A minibinder for the FKBP-type domain of trigger factor

An aspartate sits at the rim of a largely hydrophobic pocket on our target, the FKBP-type PPIase domain of trigger factor from Leifsonia xyli subsp. xyli. Facing it is a helical minibinder of 65 residues. Every structure and outcome here is computed, and none rests on a binding measurement.

Here is the target: GDFAQIDLVAEIGGEEVDTAANISYEIGSGELIEGIDEALDTLTAGETTTFEAPLMGGDHEGENAQITVTLNAVKERELP

And here is the starting binder: MSKEQRMRRGLRRAVREVVREERGSREDEEFLFNNFVQMSPFLKPASDRELKERIRRALRARRAQ

Here is the predicted structure of the unmutated complex.
């Protein structure tokens, strides 16, 4: 349910091939690549972790990449 | 037209449709397009309907801030 602001960096062979900066993602939604929700569950704001997953698009679609995710902030969903 | 160009055009169309349906602003459109275009190498495959649902949830979350 909660939305997070995150950074993503994908590397193949040590070379950065794709990035996303301060994007908004619903934690637990299952919308991003395999492993991201589990990785985010280990983080508090300001922390970074790395996992491996196949990319889902771009010039390297289907290739296994080292994904570095940084949790910048968590925004709780509080609606009247 | 390249695969990337086709993806970007489809994404822009989906964002515009959601923003129109939700009576959102041009700023909402720019935010959503930028957010989802960056996410695209990392997003699991989705139908057009599922993509619009993802965009709609993100727009509604932005408005709830």
């Amino acid at each position: 349910g909660d939305f997070a602001q995150i950074d993503l960096v994908a590397e193949i062979g040590g070379e950065e091939v794709d990035t996303a900066a301060n994007i908004s993602y619903e934690i637990g939604s299952g919308e991003l690549i395999e492993g991201i929700d589990e990785a985010l569950d280990t983080l508090t704001a300001g922390e970074t972790t790395t996992f491996e997953a196949p990319l889902m698009g771009g010039d390297h679609e289907g290739e296994n990449a080292q994904i570095t995710v940084t949790l910048n902030a968590v925004k709780e969903r509080e609606l009247p | 037209m390249s695969k990337e160009q086709r993806m970007r055009r489809g994404l822009r169309r989906a964002v515009r449709e959601v923003v129109r349906e939700e009576r959102g602003s041009r700023e909402d459109e720019e935010f959503l397009f930028n957010n989802f275009v960056q996410m695209s190498p990392f997003l699991k495959p989705a139908s057009d309907r599922e993509l619009k649902e993802r965009i709609r949830r993100a727009l509604r979350a932005r408005r709830a801030q």

We compare each step with the baseline, the best design so far. Swaps are always in the binder.

We begin with Lys44Ser/Arg57Asp. Lys44, in a loop, lies along target residues Gly30 to Ile33 and forms a salt bridge with Glu34. Arg57, on helix 3, pairs with the target's Glu26 and Glu31. The result is a large predicted loss, and the binder cannot be placed reliably. Removing two positive charges and adding a negative one probably suits this acidic patch poorly.

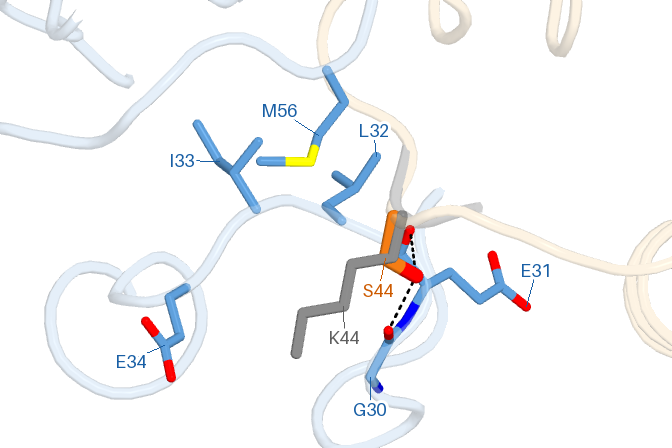
Lys44Ser beside target Gly30 to Glu34, with the old side chain gray, the new one orange and target residues blue. Only one of the repeated predictions is pictured each time, with dashes for its possible hydrogen bonds; a bond that most other predictions lack is treated as absent in the text.

Next comes Gln38Tyr/Ala64Leu. Gln38, on helix 2, touches the target's Ala20 and Ile23 and hydrogen-bonds to the backbone of Ala21, while Ala64 has no lasting contact. The pair is predicted to weaken binding. Neither new side chain settles on the target, so the lost hydrogen bond and packing are plausible causes.

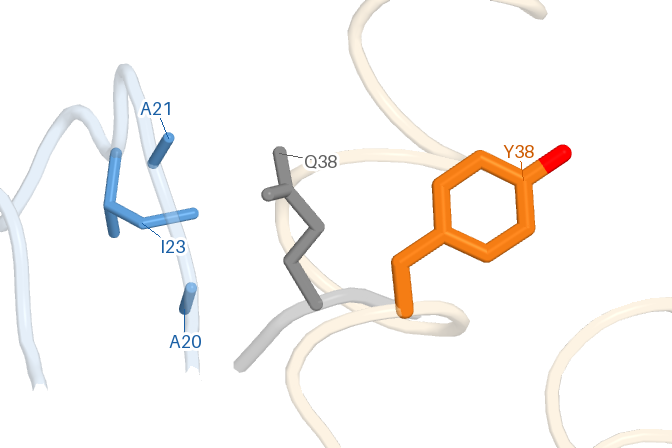
Gln38Tyr with target Ala20, Ala21 and Ile23.

Ala61Phe enlarges a helix 3 residue that rests on the target's Phe3. This swap is predicted to be neutral, so we keep the alanine. The ring also reaches target Lys75, Glu76 and Arg77, but these charged neighbours may offer it little.

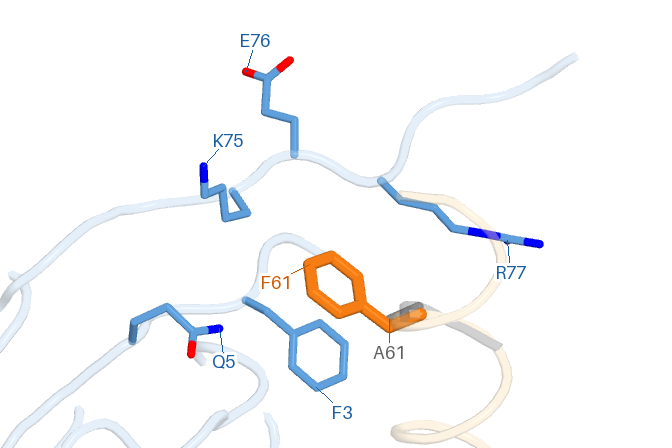
Ala61Phe with target Phe3, Lys75, Glu76 and Arg77.

Now take Leu43Tyr/Lys44Gln/Ala64Trp. Leu43 leans on the target's Glu31 and Leu32, Lys44 holds the same target loop, and Ala64 is free. Predicted binding is essentially unchanged, and the baseline stays. Tyr43 keeps only Glu31, Gln44 shifts to target Met56, and Trp64 meets target Phe3 and Lys75 to Arg77. The new packing may offset the lost loop contacts.

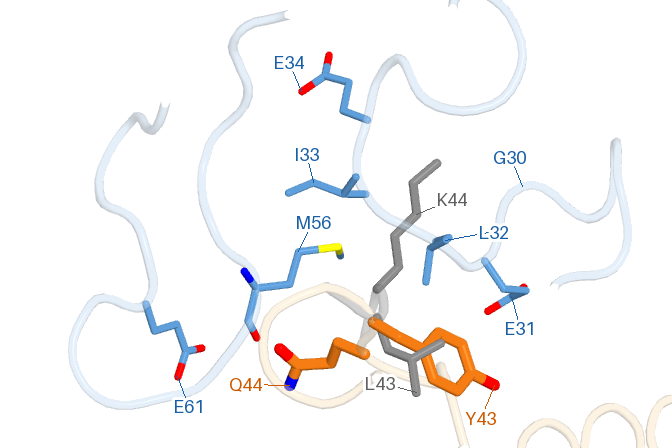
Leu43Tyr/Lys44Gln with target Gly30 to Glu34 and Met56.

Phe42Leu/Arg54Gln brings us to the pocket. Phe42, at the end of helix 2, sits among the target's Leu8, Ala10, Thr19, Ala20, Ile33, Leu55 and that rim aspartate, Asp18. Arg54 touches target Glu31. This step is predicted to be deleterious, and no dependable bound arrangement emerges. Leucine may underfill the pocket, though we cannot separate the two swaps.

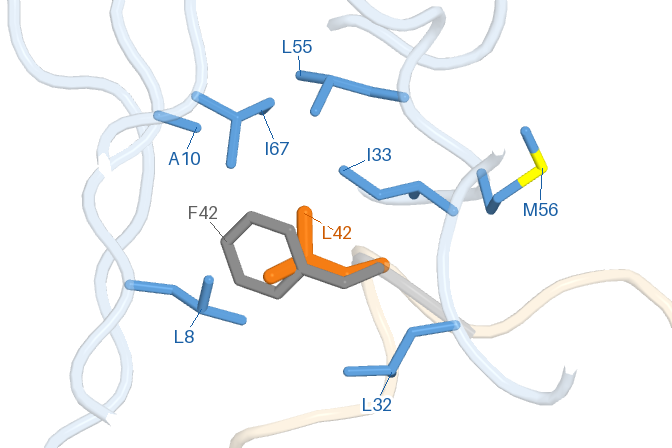
Phe42Leu with target Leu8, Ala10, Ile33 and Leu55.

Phe42Asp changes that pocket residue alone. It is predicted to weaken binding greatly, leaving the binder's position uncertain. A small, charged side chain would probably pay heavily for shedding water among hydrophobic neighbours.

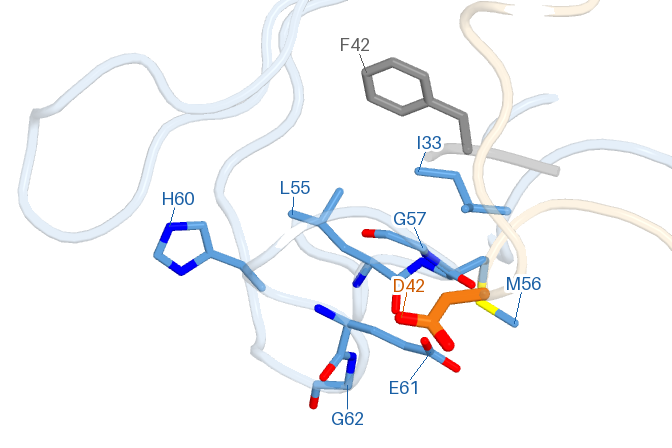
Phe42Asp laid onto the earlier design's pose, with target Ile33, Leu55 and Met56.

In Asp28Glu/Leu43Met, Asp28 on helix 2 has no regular partner, and Leu43 contacts target Glu31 and Leu32. We get a predicted gain, and both swaps enter the baseline. Glu28 stays off the target and Met43 touches only Leu32, so the contacts do not explain the improvement.

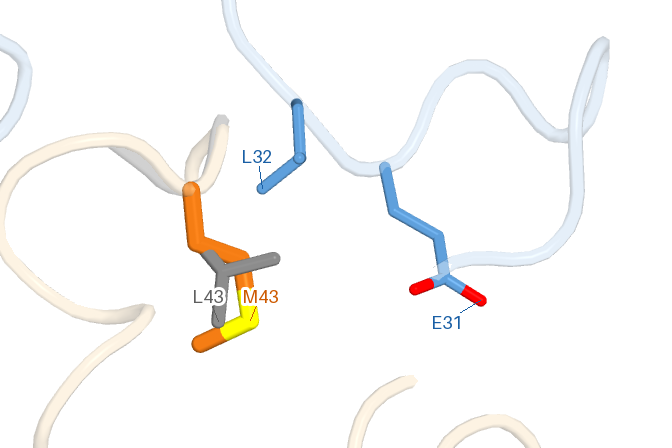
Leu43Met with target Glu31 and Leu32.

Consider Asn35Leu/Gln65Met. Asn35, on helix 2, touches the target's Ile23 and hydrogen-bonds to the backbone of Ser24, while the terminal Gln65 lies against target Lys75. The predicted loss is large. Leu35 still meets Ile23, but its side chain cannot hydrogen-bond, and Met65 only grazes Lys75. Other helix 2 contacts disappear too, suggesting that the hydrogen bond helps seat the helix.

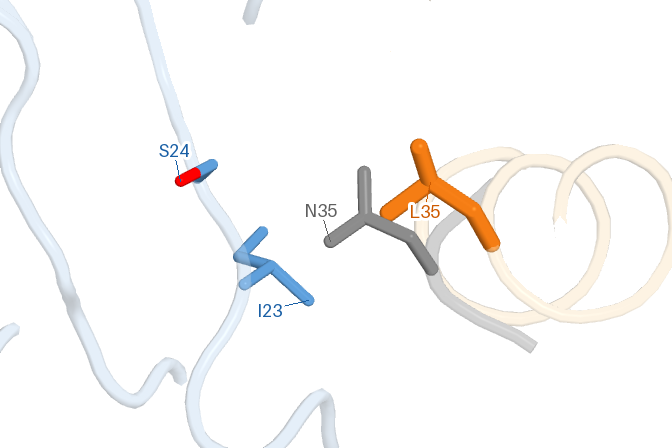
Asn35Leu with target Ile23 and Ser24.

Phe42Ile/Met43Phe takes the ring from the pocket and puts one next door, where methionine touches target Leu32. This is predicted to be strongly deleterious, with no trustworthy placement of the binder. A neighbouring ring apparently cannot stand in for one in the pocket.

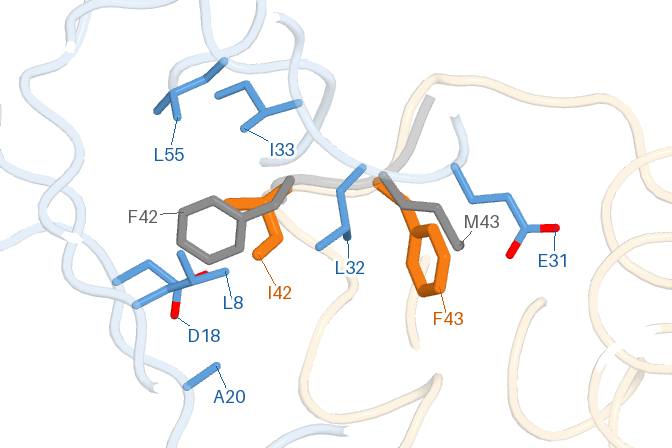
Phe42Ile/Met43Phe with target Leu8, Leu32, Ile33 and Leu55.

Met39Val alters a helix 2 residue spanning the target's Ile23 and Leu32. It brings a predicted loss. Valine keeps both partners, but the binder's Lys44 slips off target Ile33. Perhaps a short, branched side chain fits less snugly, and valine is also less comfortable in a helix.

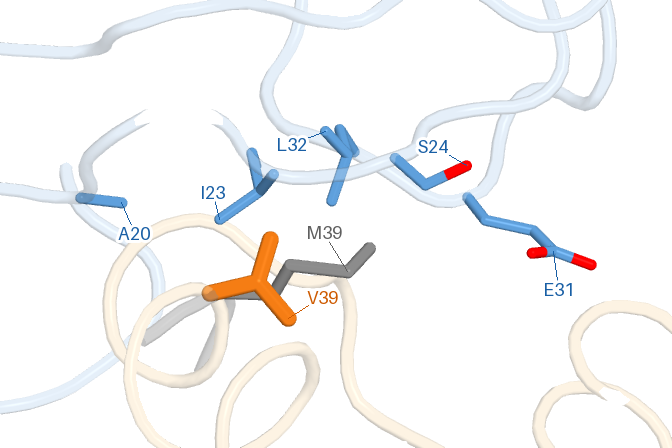
Met39Val with target Ile23 and Leu32.

We turn to Lys3Trp/Gln5Glu/Ala58Asn. On helix 1, Lys3 forms a salt bridge with target Glu61 and Gln5 has no stable contact, while Ala58 on helix 3 just brushes target Phe3. The combination is predicted to be beneficial and becomes the baseline. Trp3 now lies on the target's Gly57 and Gly58, and Asn58 presses against Phe3 and hydrogen-bonds to both the side chain and backbone of target Ser24. Either the ring on exposed backbone or the polar bonds could account for the gain.

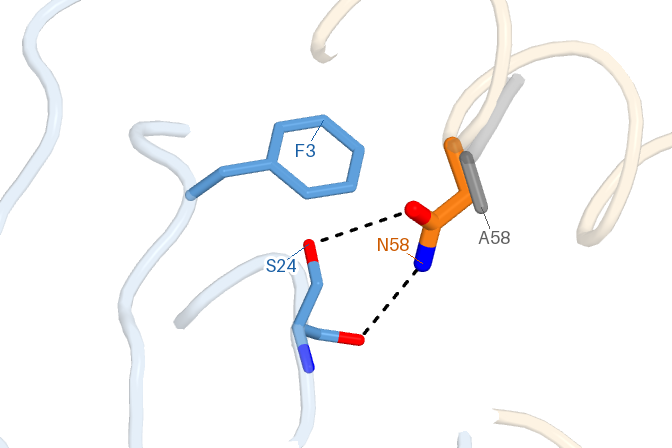
Ala58Asn with target Phe3 and Ser24.

Then comes Gly10Arg/Pro41Lys. Gly10, on helix 1, has no settled target partner. Pro41, on helix 2, touches the target's Asp18 and makes backbone hydrogen bonds with Met56 and Gly57. The pair is predicted to strengthen binding, and we carry it forward. Lys41 keeps those bonds and adds a salt bridge to Asp18, a likely contributor. Arg10 stays clear of the target but might steady its helix.

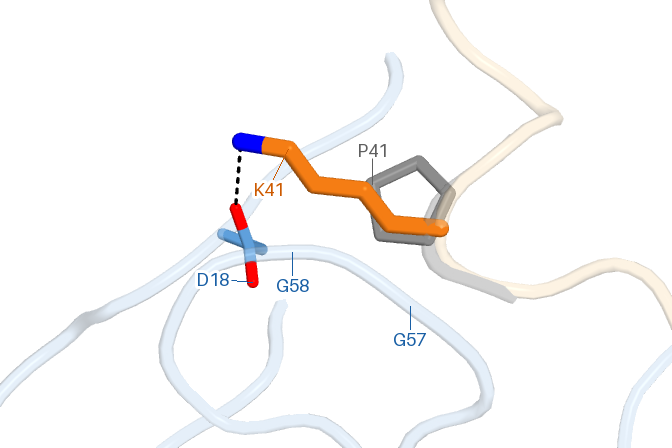
Pro41Lys with target Asp18, Gly57 and Gly58.

Asn35Tyr/Phe42Val replaces both the asparagine bonded to target Ser24 and the ring in the pocket. We see a large predicted loss and no well-defined complex. Valine is probably too short for the pocket, and tyrosine is unlikely to reproduce the asparagine's bond.

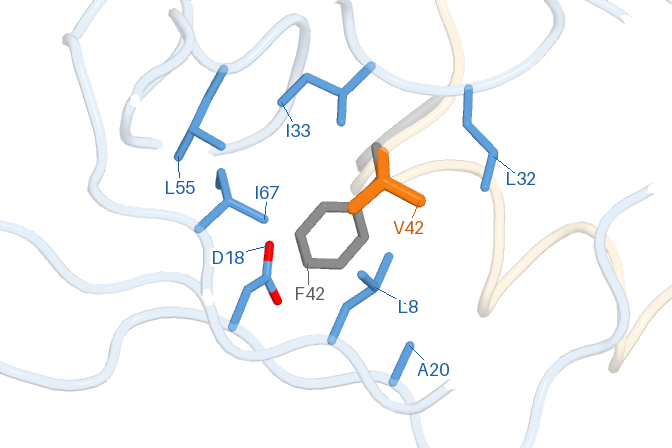
Phe42Val with target Leu8, Asp18, Ile33 and Leu55.

Met39Asp revisits the contact with target Ile23 and Leu32. It is predicted to weaken binding sharply. Aspartate hardly reaches either residue, and the binder's Lys41 loses its backbone bonds to the target. Together with the valine result, this suggests a need for both length and hydrophobicity.

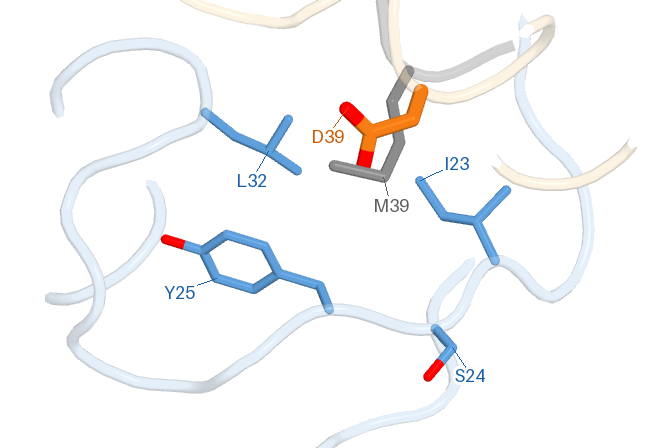
Met39Asp with target Ile23, Ser24 and Leu32.

With Phe42Pro we again change the residue nestled against target Leu8, Ala10 and Leu55. The swap is predicted to be highly deleterious. Proline retains a backbone bond to target Ile33 but packs against only Leu8 and Leu32, and the binder's Lys41 loses its salt bridge. Much of the pocket is presumably left empty.

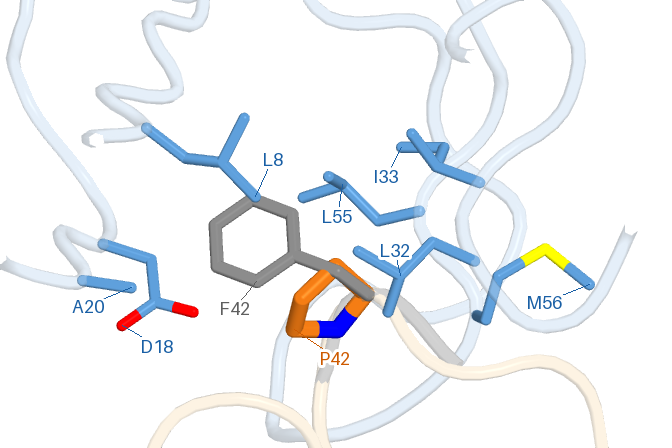
Phe42Pro with target Leu8, Asp18, Leu32 and Ile33.

Phe42Ala/Arg57Tyr changes the pocket ring and the arginine paired with target Glu26 and Glu31. A large predicted loss follows. Ala42 keeps only the backbone bond to target Ile33, while Tyr57 trades its salt bridges for packing against target Phe3 and Glu26. Both swaps could be costly.

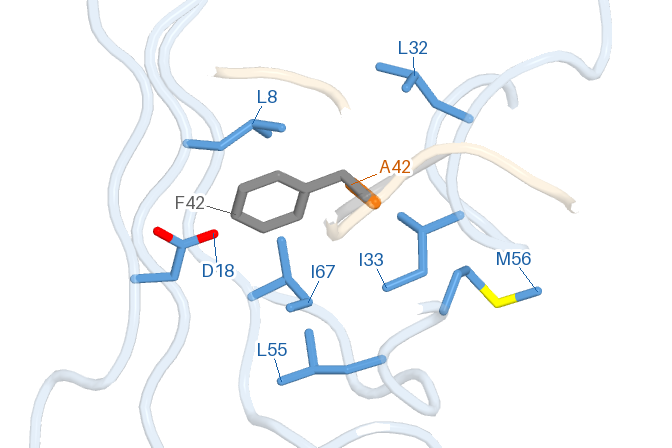
Phe42Ala with target Leu8, Asp18, Ile33 and Leu55.

Met39Thr/Phe42Ile/Met43His changes the pocket residue and both methionines that touch target Leu32. This is predicted to weaken binding severely. Thr39 and His43 keep their predecessors' partners, but Ile42 rests on target Leu32 and Ile33 without reaching Leu8 or Leu55. An underfilled pocket and more polar neighbours may both contribute.

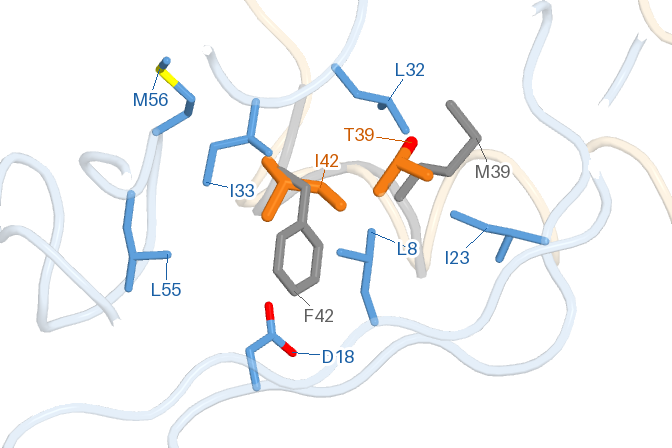
Met39Thr/Phe42Ile with target Leu8, Ile23, Leu32 and Ile33.

Phe42Tyr adds a hydroxyl to the ring that sits among target Leu8, Ala10, Asp18 and Leu55. It is predicted to be beneficial and joins the baseline. Tyrosine keeps those contacts and the backbone bond to target Ile33, gives up some other packing, and hydrogen-bonds to Asp18. The likely advantage is a ring that fills the pocket while satisfying its polar rim.

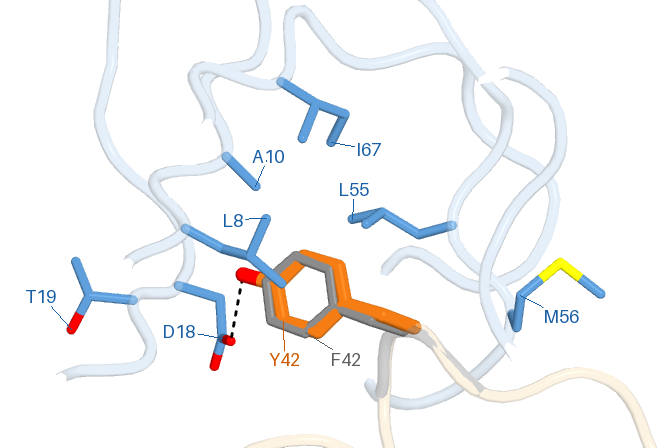
Phe42Tyr with target Leu8, Ala10, Asp18 and Leu55.

That gives us the best design overall, Lys3Trp/Gln5Glu/Gly10Arg/Asp28Glu/Pro41Lys/Phe42Tyr/Leu43Met/Ala58Asn, with a large predicted gain over the start and a confidently modelled interface.

Its sequence is: MSWEERMRRRLRRAVREVVREERGSREEEEFLFNNFVQMSKYMKPASDRELKERIRRNLRARRAQ

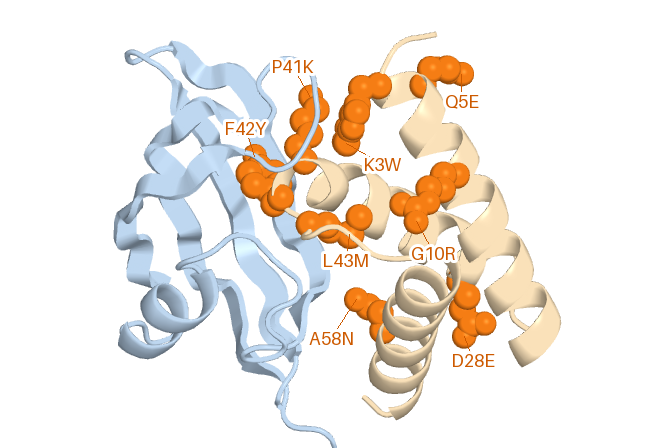
The final complex, with the target pale blue, the binder pale orange and side chains that differ from the start as orange spheres.

So what does this target want? Above all, the predictions favor an aromatic ring at binder position 42, preferably tyrosine, which can bond to target Asp18. They also favor a long hydrophobic side chain such as methionine at 39, across target Ile23 and Leu32. Single swaps support both points.

The remaining preferences come from combined swaps and are less certain. The favored binder has amides at 35, 38 and 58 to hydrogen-bond with the target strand carrying Ala21 and Ser24. It has positive charges at 41, 44 and 57 facing the target's acidic residues, tryptophan at 3 against the target's glycine pair, and methionine at 43.

The predictions argue against small, aliphatic or charged replacements at 42, short or acidic ones at 39, and probably a negative charge at 57. Extra bulk at 61 adds contacts with no predicted benefit, so touching more of this target is not enough by itself.